Engineer: The starting design is a nanobody (VHH), and its target is a GGDEF domain-containing protein from Gammaproteobacteria.

Target sequence: ILVPLNQHLIQDKLTGAFNRHKWDEQIEMQLGLAQRGGYSFGLIVLDVDYFKQVNDQFGHQVGDQLLQQLVKQLQQRIRATDTLFRLGGEEFAILLPMQDIDTTYTLAETLRAQMEALQLDGLPAFTISLGVTCYQPMDNETAIFRRADMALYRAKAQGRNCVVQQLVEE

Starting design: QVQLQESGGGLVQAGGSLRLSCAASAAVSSIDYVGWYRQAPGKERAAAAAAFRDGSTSAADSVKGRFTISRDNAKNTVYLQMNSLKPEDTAVYYCAAELEVGDYRLYWGQGTQVTVSS

In silico complex, binder last:
């Protein structure tokens, strides 16, 4: 059975999350809607804590299985209208159409708690750190992503396994 | 719609214990996510502990080993057992519940004050 070619263009083969090309399309759409006023959206950026150590200690096959399980759990928790992207090796983003910061933070904390509580045969325990923000007036893609990424950096600096929100850039 | 009501807060000396209760109008066994959040003076509300329908739980690093969340399905109640309390645990504690996965509407309680004196 052949997989449609367009799925390979927009999805990560390992995890099934959307890829960077789909991210470019979706963030442009969300910014366009928000710039008209009366609309907002949330952004979560997250990393798997100590992922290099998982690969080093357990091998890349276990690291790959961890990423597959992470995406499975995240997709089960988000709405059909939300989108999940793999932007790097262990770096992911979630776009939440029409959501404010409180809802975005709450989802991120639910995801953090779920990953911390997860116990699966054959996988080591792991946690995630998350940075959250929402659309602010005058945002472009670079500004909103940098703000979420700065929040993620702060989550890691605070000891990992936590959610940091940031609505005001540097 | 779900209504939640917290009880069990109060004043306690450092090192002491309290047990918070959250009574739910919906069956606790059917609630997918229940979290305890706290808001200290001048700070943002933050998660402290969470319980999921499959019985798994999670806690913030600042309270791990000291706080335990549990469910009593017969009483339709979720508990937060707080041991070895510190002055930094002083906050208003809220319970919140999500009935269905993907429903971002959390139903919040009114909050109960916990004050830990030195």

How does the nanobody sit on the target?

Analyst: It has no reliably predicted position. All structures and binding outcomes here are computed, with no experimental measurement behind them. Residues are numbered sequentially along each chain, without an antibody scheme.

Engineer: Take four binder mutations together: Y to F at position 33, S to R at 56, E to Q at 98 and V to P at 101. Is this variant going to bind worse?

Analyst: Yes, it is predicted to bind worse. The mutations span CDR1 (33), CDR2 (56) and CDR3 (98 and 101). Neither design docks convincingly, so contacts cannot explain the difference. The start remains the running best.

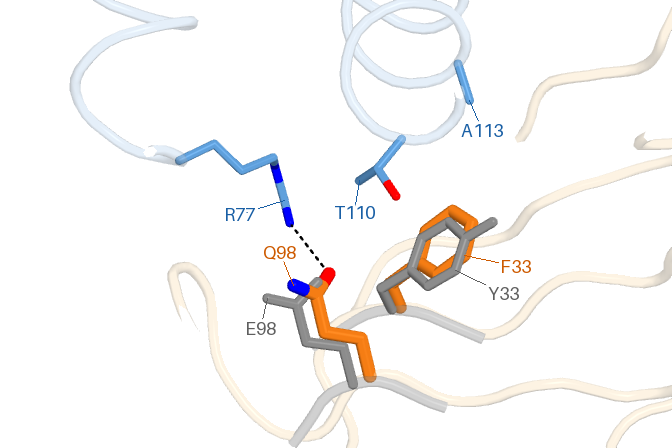
Y to F at position 33 and E to Q at 98, with old side chains gray, new ones orange, and target R77, T110 and A113 blue. Only one of the repeated predictions is pictured each time, with dashes for its possible hydrogen bonds; the description keeps to bonds found in a majority of the models.

Engineer: Would E to Q at position 98 alone outcompete the running best?

Analyst: Yes, plausibly, and by a wide predicted margin. A neutral amide replaces a similarly sized acid in CDR3, and a definite pose emerges. Q98 only grazes target R77 and T110, too little to explain the gain, though the amide may be easier to bury than a charge. This variant becomes the running best.

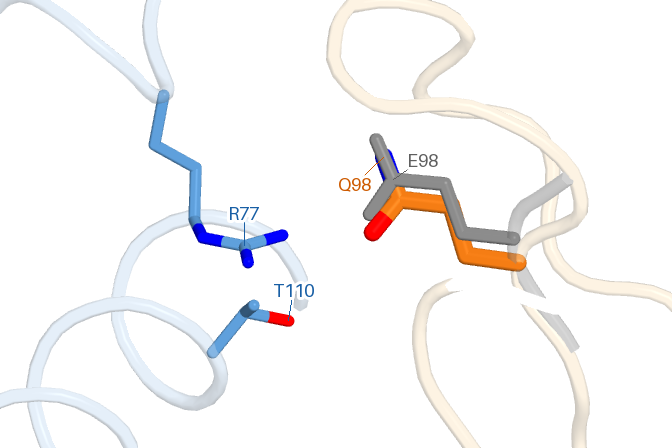
E to Q at position 98, with target R77 and T110.

Engineer: For F to L at position 52, which way does binding move?

Analyst: Sharply downward, in the prediction. F52 in CDR2 rests against target R77, T110, A113 and Q114, whereas with leucine the pose becomes uncertain. A broad ring probably covers this helical surface better than a smaller, branched side chain. F52 stays.

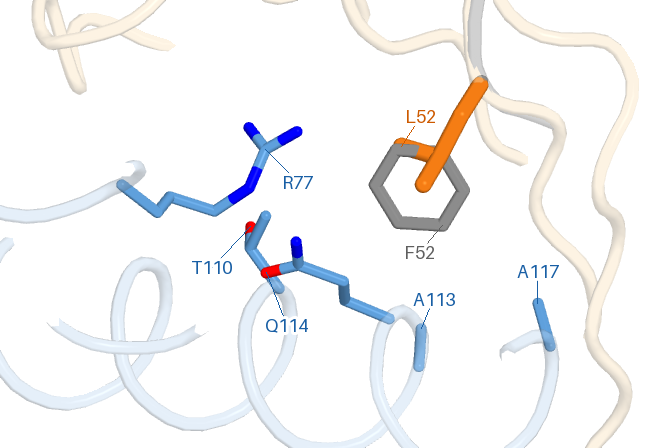
F to L at position 52, overlaid on the earlier pose, with target R77, T110, A113 and Q114.

Engineer: How would G to Y at position 102 change engagement with the target?

Analyst: It greatly strengthens the modelled engagement. This CDR3 glycine offers only a backbone hydrogen bond to target R79. Tyrosine keeps that, lies against target R77, I78 and R79, and hydrogen-bonds to the backbone of target Q76. Other contacts shift too, with binder Y37 gaining a hydrogen bond to target E109. The added cover over the target loop plausibly helps, and Y102 joins Q98 in the running best.

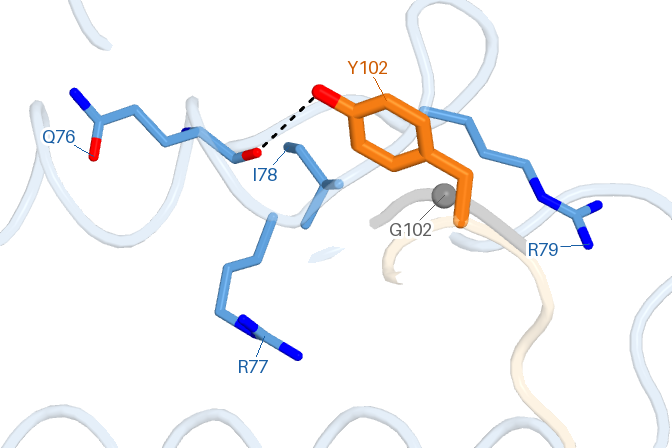
G to Y at position 102, with target Q76, R77, I78 and R79.

Engineer: Combine F to L at position 52, A to N at 59, Y to S at 102 and L to A at 106. Is the effect on affinity positive, negative or null?

Analyst: Strongly negative, as computed. L52 keeps target A113 and Q114 but loses R77 and A117, and S102 merely brushes target R79. N59 in CDR2 loses a faint contact with target E116, while A106 in CDR3 still meets target T106. Thinner packing is a likely cause, but no single mutation can be blamed. None is kept.

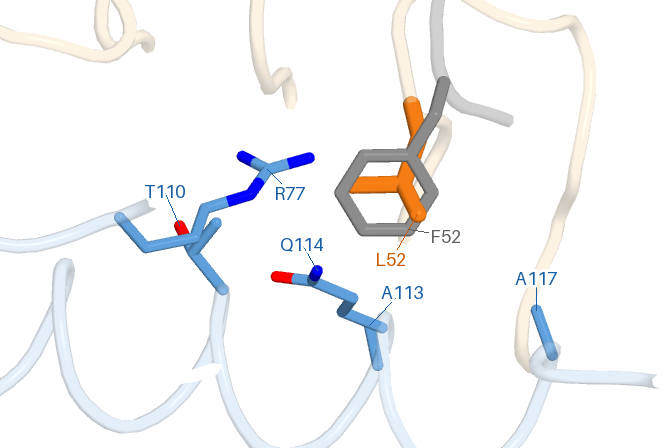
F to L at position 52, with target R77, A113, Q114 and A117.

Engineer: Is the variant with Y to R at position 104 going to bind worse?

Analyst: Yes, far worse by prediction. Y104 in CDR3 nestles against target R79, L96, T103, T106 and L107, and hydrogen-bonds to target D82 and the R79 backbone. With arginine, no dependable pose remains. This partly hydrophobic pocket seems to suit a flat ring with a polar tip, which a flexible, charged chain imitates poorly. Y104 stays.

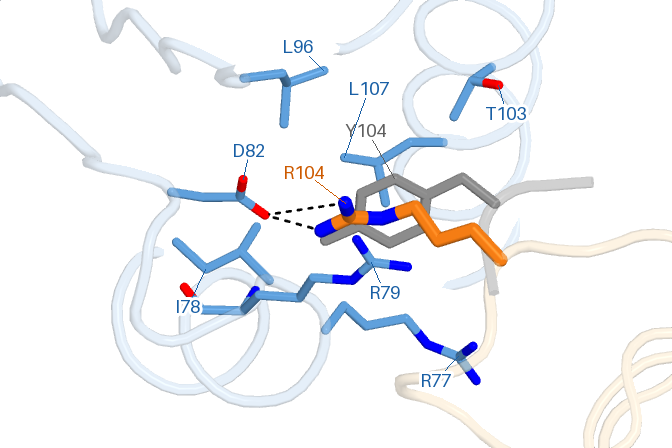
Y to R at position 104, with target R79, D82, L96, T103 and L107.

Engineer: Would Q to P at position 98 outcompete the running best?

Analyst: No, it is expected to lose heavily. Q98 only skims target R77, T106 and T110, yet proline leaves the binder without a settled position. Those light contacts hardly account for it. Proline restricts the backbone and removes its NH, which might distort CDR3. Being uncharged is evidently not enough, and Q98 stays.

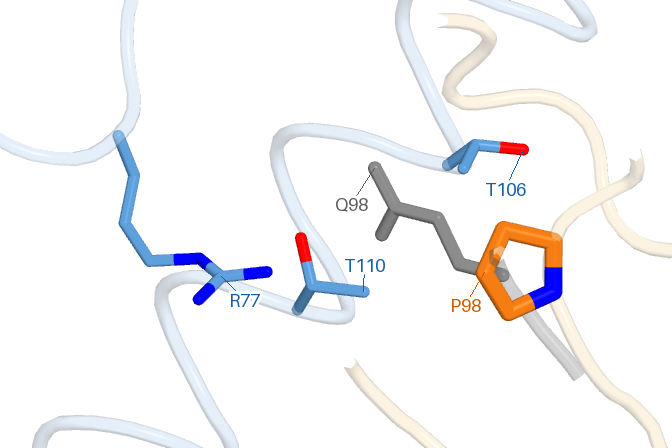
Q to P at position 98, overlaid on the earlier pose, with target R77, T106 and T110.

Engineer: For Y to W at position 102, what is the direction of any change in binding?

Analyst: Downward: predicted binding deteriorates greatly. Tryptophan retains packing against target I78 and R79 and the backbone hydrogen bond to R79, but loses the bond to Q76 and the packing against R77. Binder Y37 also loses its bond to target E109. The bulkier ring may fit this loop poorly, so the running best keeps Y102.

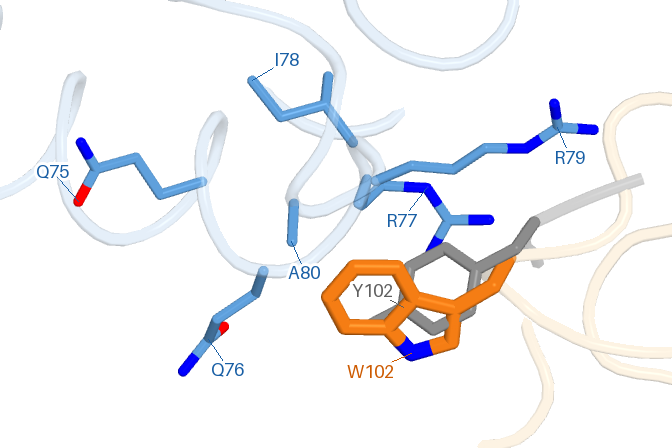
Y to W at position 102, with target Q76, R77, I78 and R79.

Engineer: With Y102 present, how would F to L at position 52 change engagement?

Analyst: It weakens the modelled engagement. A pose survives this time, but of phenylalanine's target partners, R77, A113, Q114 and A117, leucine holds only Q114. Contacts gained elsewhere, including a salt bridge from binder K64 to target E116, apparently fail to compensate. F52 is retained.

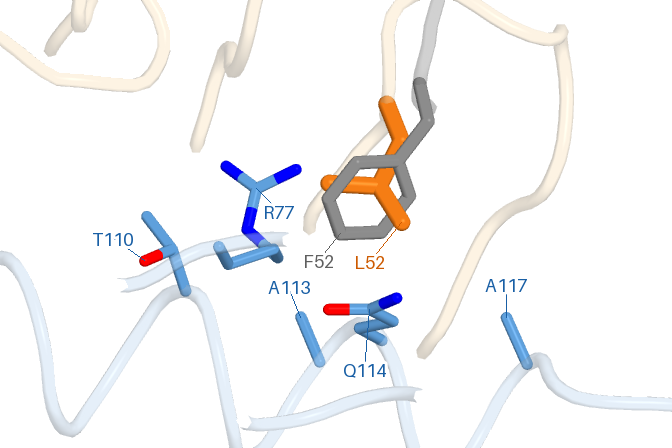
F to L at position 52, with target R77, T110, A113, Q114 and A117.

Engineer: Consider F to W at position 52, Y to E at 102, D to P at 103 and L to F at 106. Is the effect on affinity positive, negative or null?

Analyst: Negative, with a large computed loss. Positions 52, 102 and 106 all supply packing in the running best, while D103 in CDR3 just grazes target R79. The variant has no trustworthy pose, and the mutations' effects cannot be separated. The running best stands.

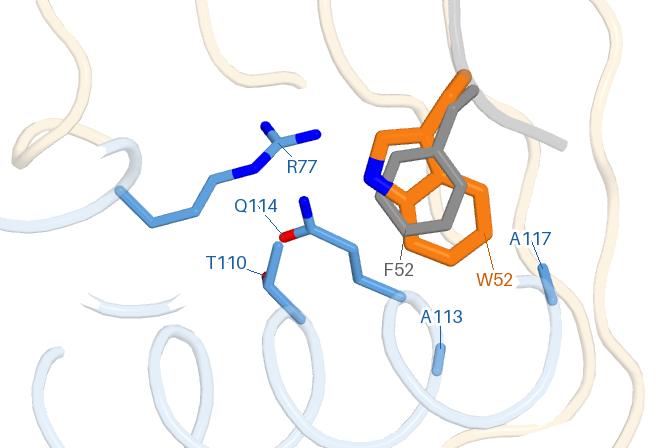
F to W at position 52, with target R77, A113, Q114 and A117.

Engineer: Is L to V at position 106 going to make binding worse?

Analyst: Yes, much worse in the prediction. L106 leans on target T106. With valine the binder adopts a different pose, in which V106 meets target Q57 and F58 and its backbone hydrogen-bonds to Q57. Leucine's reach and shape may support the earlier arrangement, though that contact alone hardly explains the move. L106 stays.

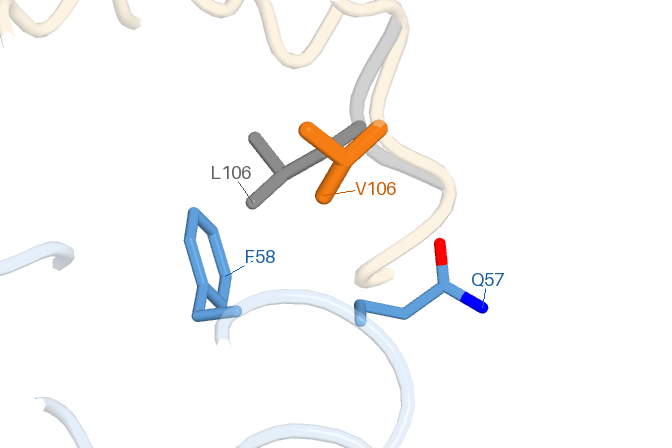
L to V at position 106, with the old binder overlaid on the new pose beside target Q57 and F58.

Engineer: Would A to R at position 59 outcompete the running best?

Analyst: No, it is predicted to lose. A59 lightly touches target E116, so arginine might seem a natural partner. But R59 bonds to E116 through its backbone, with no salt bridge. Meanwhile binder Y33, Y37 and S58 lose contacts with target A113, E109 and A117, respectively, which may outweigh the new packing elsewhere. A59 stays.

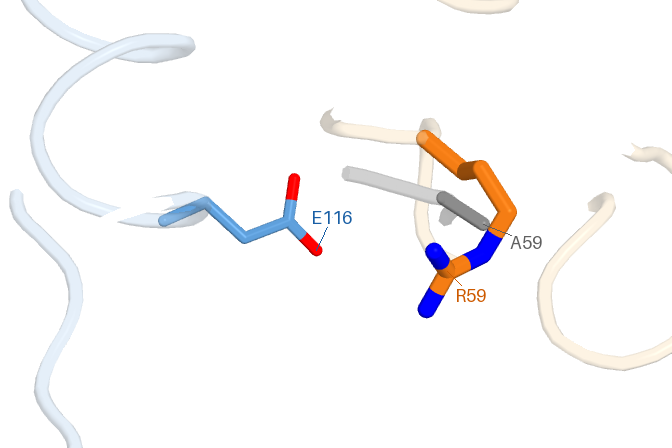
A to R at position 59, with target E116.

Engineer: Take D to Y at position 32, T to V at 57, V to Q at 101 and Y to E at 102. Which way does binding move?

Analyst: Upward: predicted binding improves. In CDR1, Y32 trades a salt bridge with target R77 for a hydrogen bond and packing against it. Q101 keeps valine's packing against R77 and adds hydrogen bonds, including to the backbone of target Q76 and R77. V57 in CDR2, like threonine, only brushes target A117. E102 gives up tyrosine's hydrogen bonds and rests only against target R79. The new bonds around R77 may offset that loss, but no mutation is isolated. All four enter the running best.

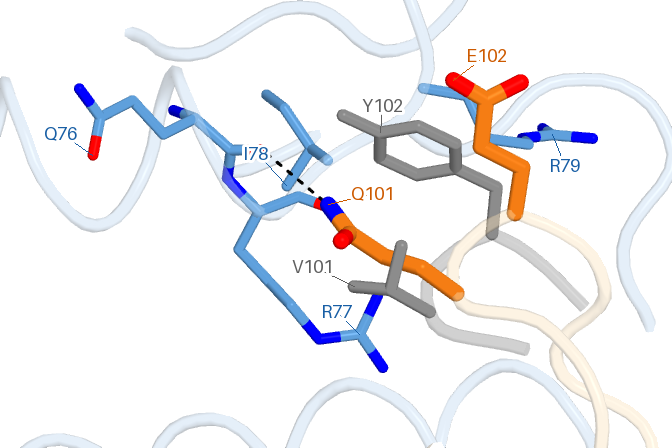
Y to E at position 102 and V to Q at 101, with target Q76, R77, I78 and R79.

Engineer: How would Y to F at position 104 change engagement?

Analyst: It severely weakens the modelled engagement, leaving no reliable pose. Phenylalanine lacks only the hydroxyl, which points to tyrosine's hydrogen bonds with target D82 and the R79 backbone as central to this pocket. The ring alone seems insufficient, and Y104 stays.

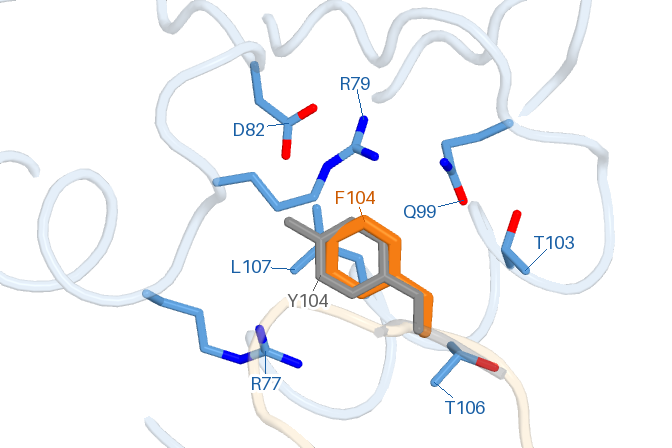
Y to F at position 104, overlaid on the earlier pose, with target R79, D82, T103 and L107.

Engineer: Combine S to V at position 56, S to N at 58, E to S at 102 and Y to V at 104. Is the effect on affinity positive, negative or null?

Analyst: Strongly negative by prediction, and the binder's placement becomes uncertain. Before these mutations, S56 in CDR2 grazes target A117, S58 sits against target A113 and E116, and E102 meets target R79. Losing Y104 from its pocket could be enough, judging by the single mutations there, but the others may contribute. None is kept.

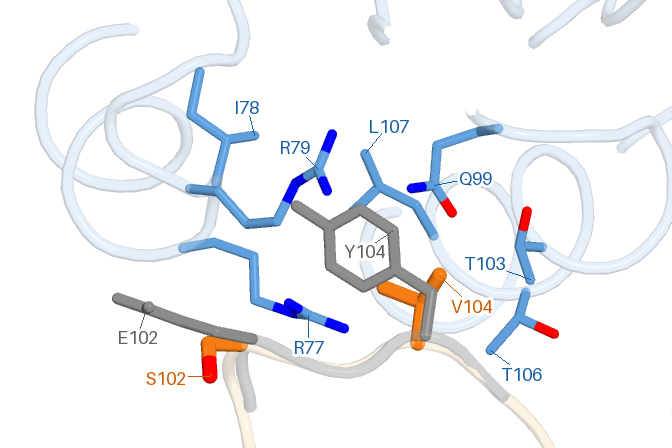
Y to V at position 104 and E to S at 102, overlaid on the earlier pose, with target R79, T103, T106 and L107.

Engineer: Which design is best overall?

Analyst: The one carrying D to Y at position 32, T to V at 57, E to Q at 98, V to Q at 101 and G to E at 102. It is predicted to bind far better than the start, with a confidently modelled interface.

Final design: QVQLQESGGGLVQAGGSLRLSCAASAAVSSIYYVGWYRQAPGKERAAAAAAFRDGSVSAADSVKGRFTISRDNAKNTVYLQMNSLKPEDTAVYYCAAQLEQEDYRLYWGQGTQVTVSS

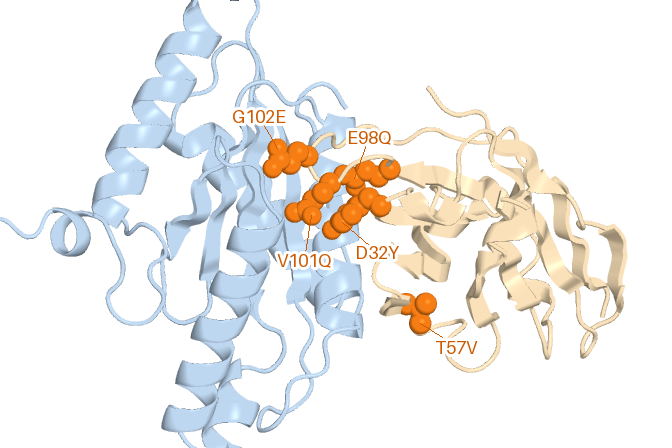
The whole final complex, with the target pale blue, the binder pale orange, and side chains that differ from the start as orange spheres.

Engineer: What does this target want from a binder?

Analyst: The predictions favor tyrosine at binder position 104, with its ring among target R79, T103, T106 and L107 and its hydroxyl available to D82 and the R79 backbone. They favor phenylalanine at 52 against the target helix around A113 and Q114, leucine at 106 against target T106, and glutamine at 98, which hydrogen-bonds to target R77 in the final design.

Along target Q76 to R79, they favor side chains that both pack and hydrogen-bond. Binder Y102 does this, as do Y32 and Q101, though those two are supported only as part of a combination.

They disfavor replacing binder Y104, even with phenylalanine, as well as leucine at 52, valine at 106, glutamate or proline at 98, tryptophan at 102 and arginine at 59.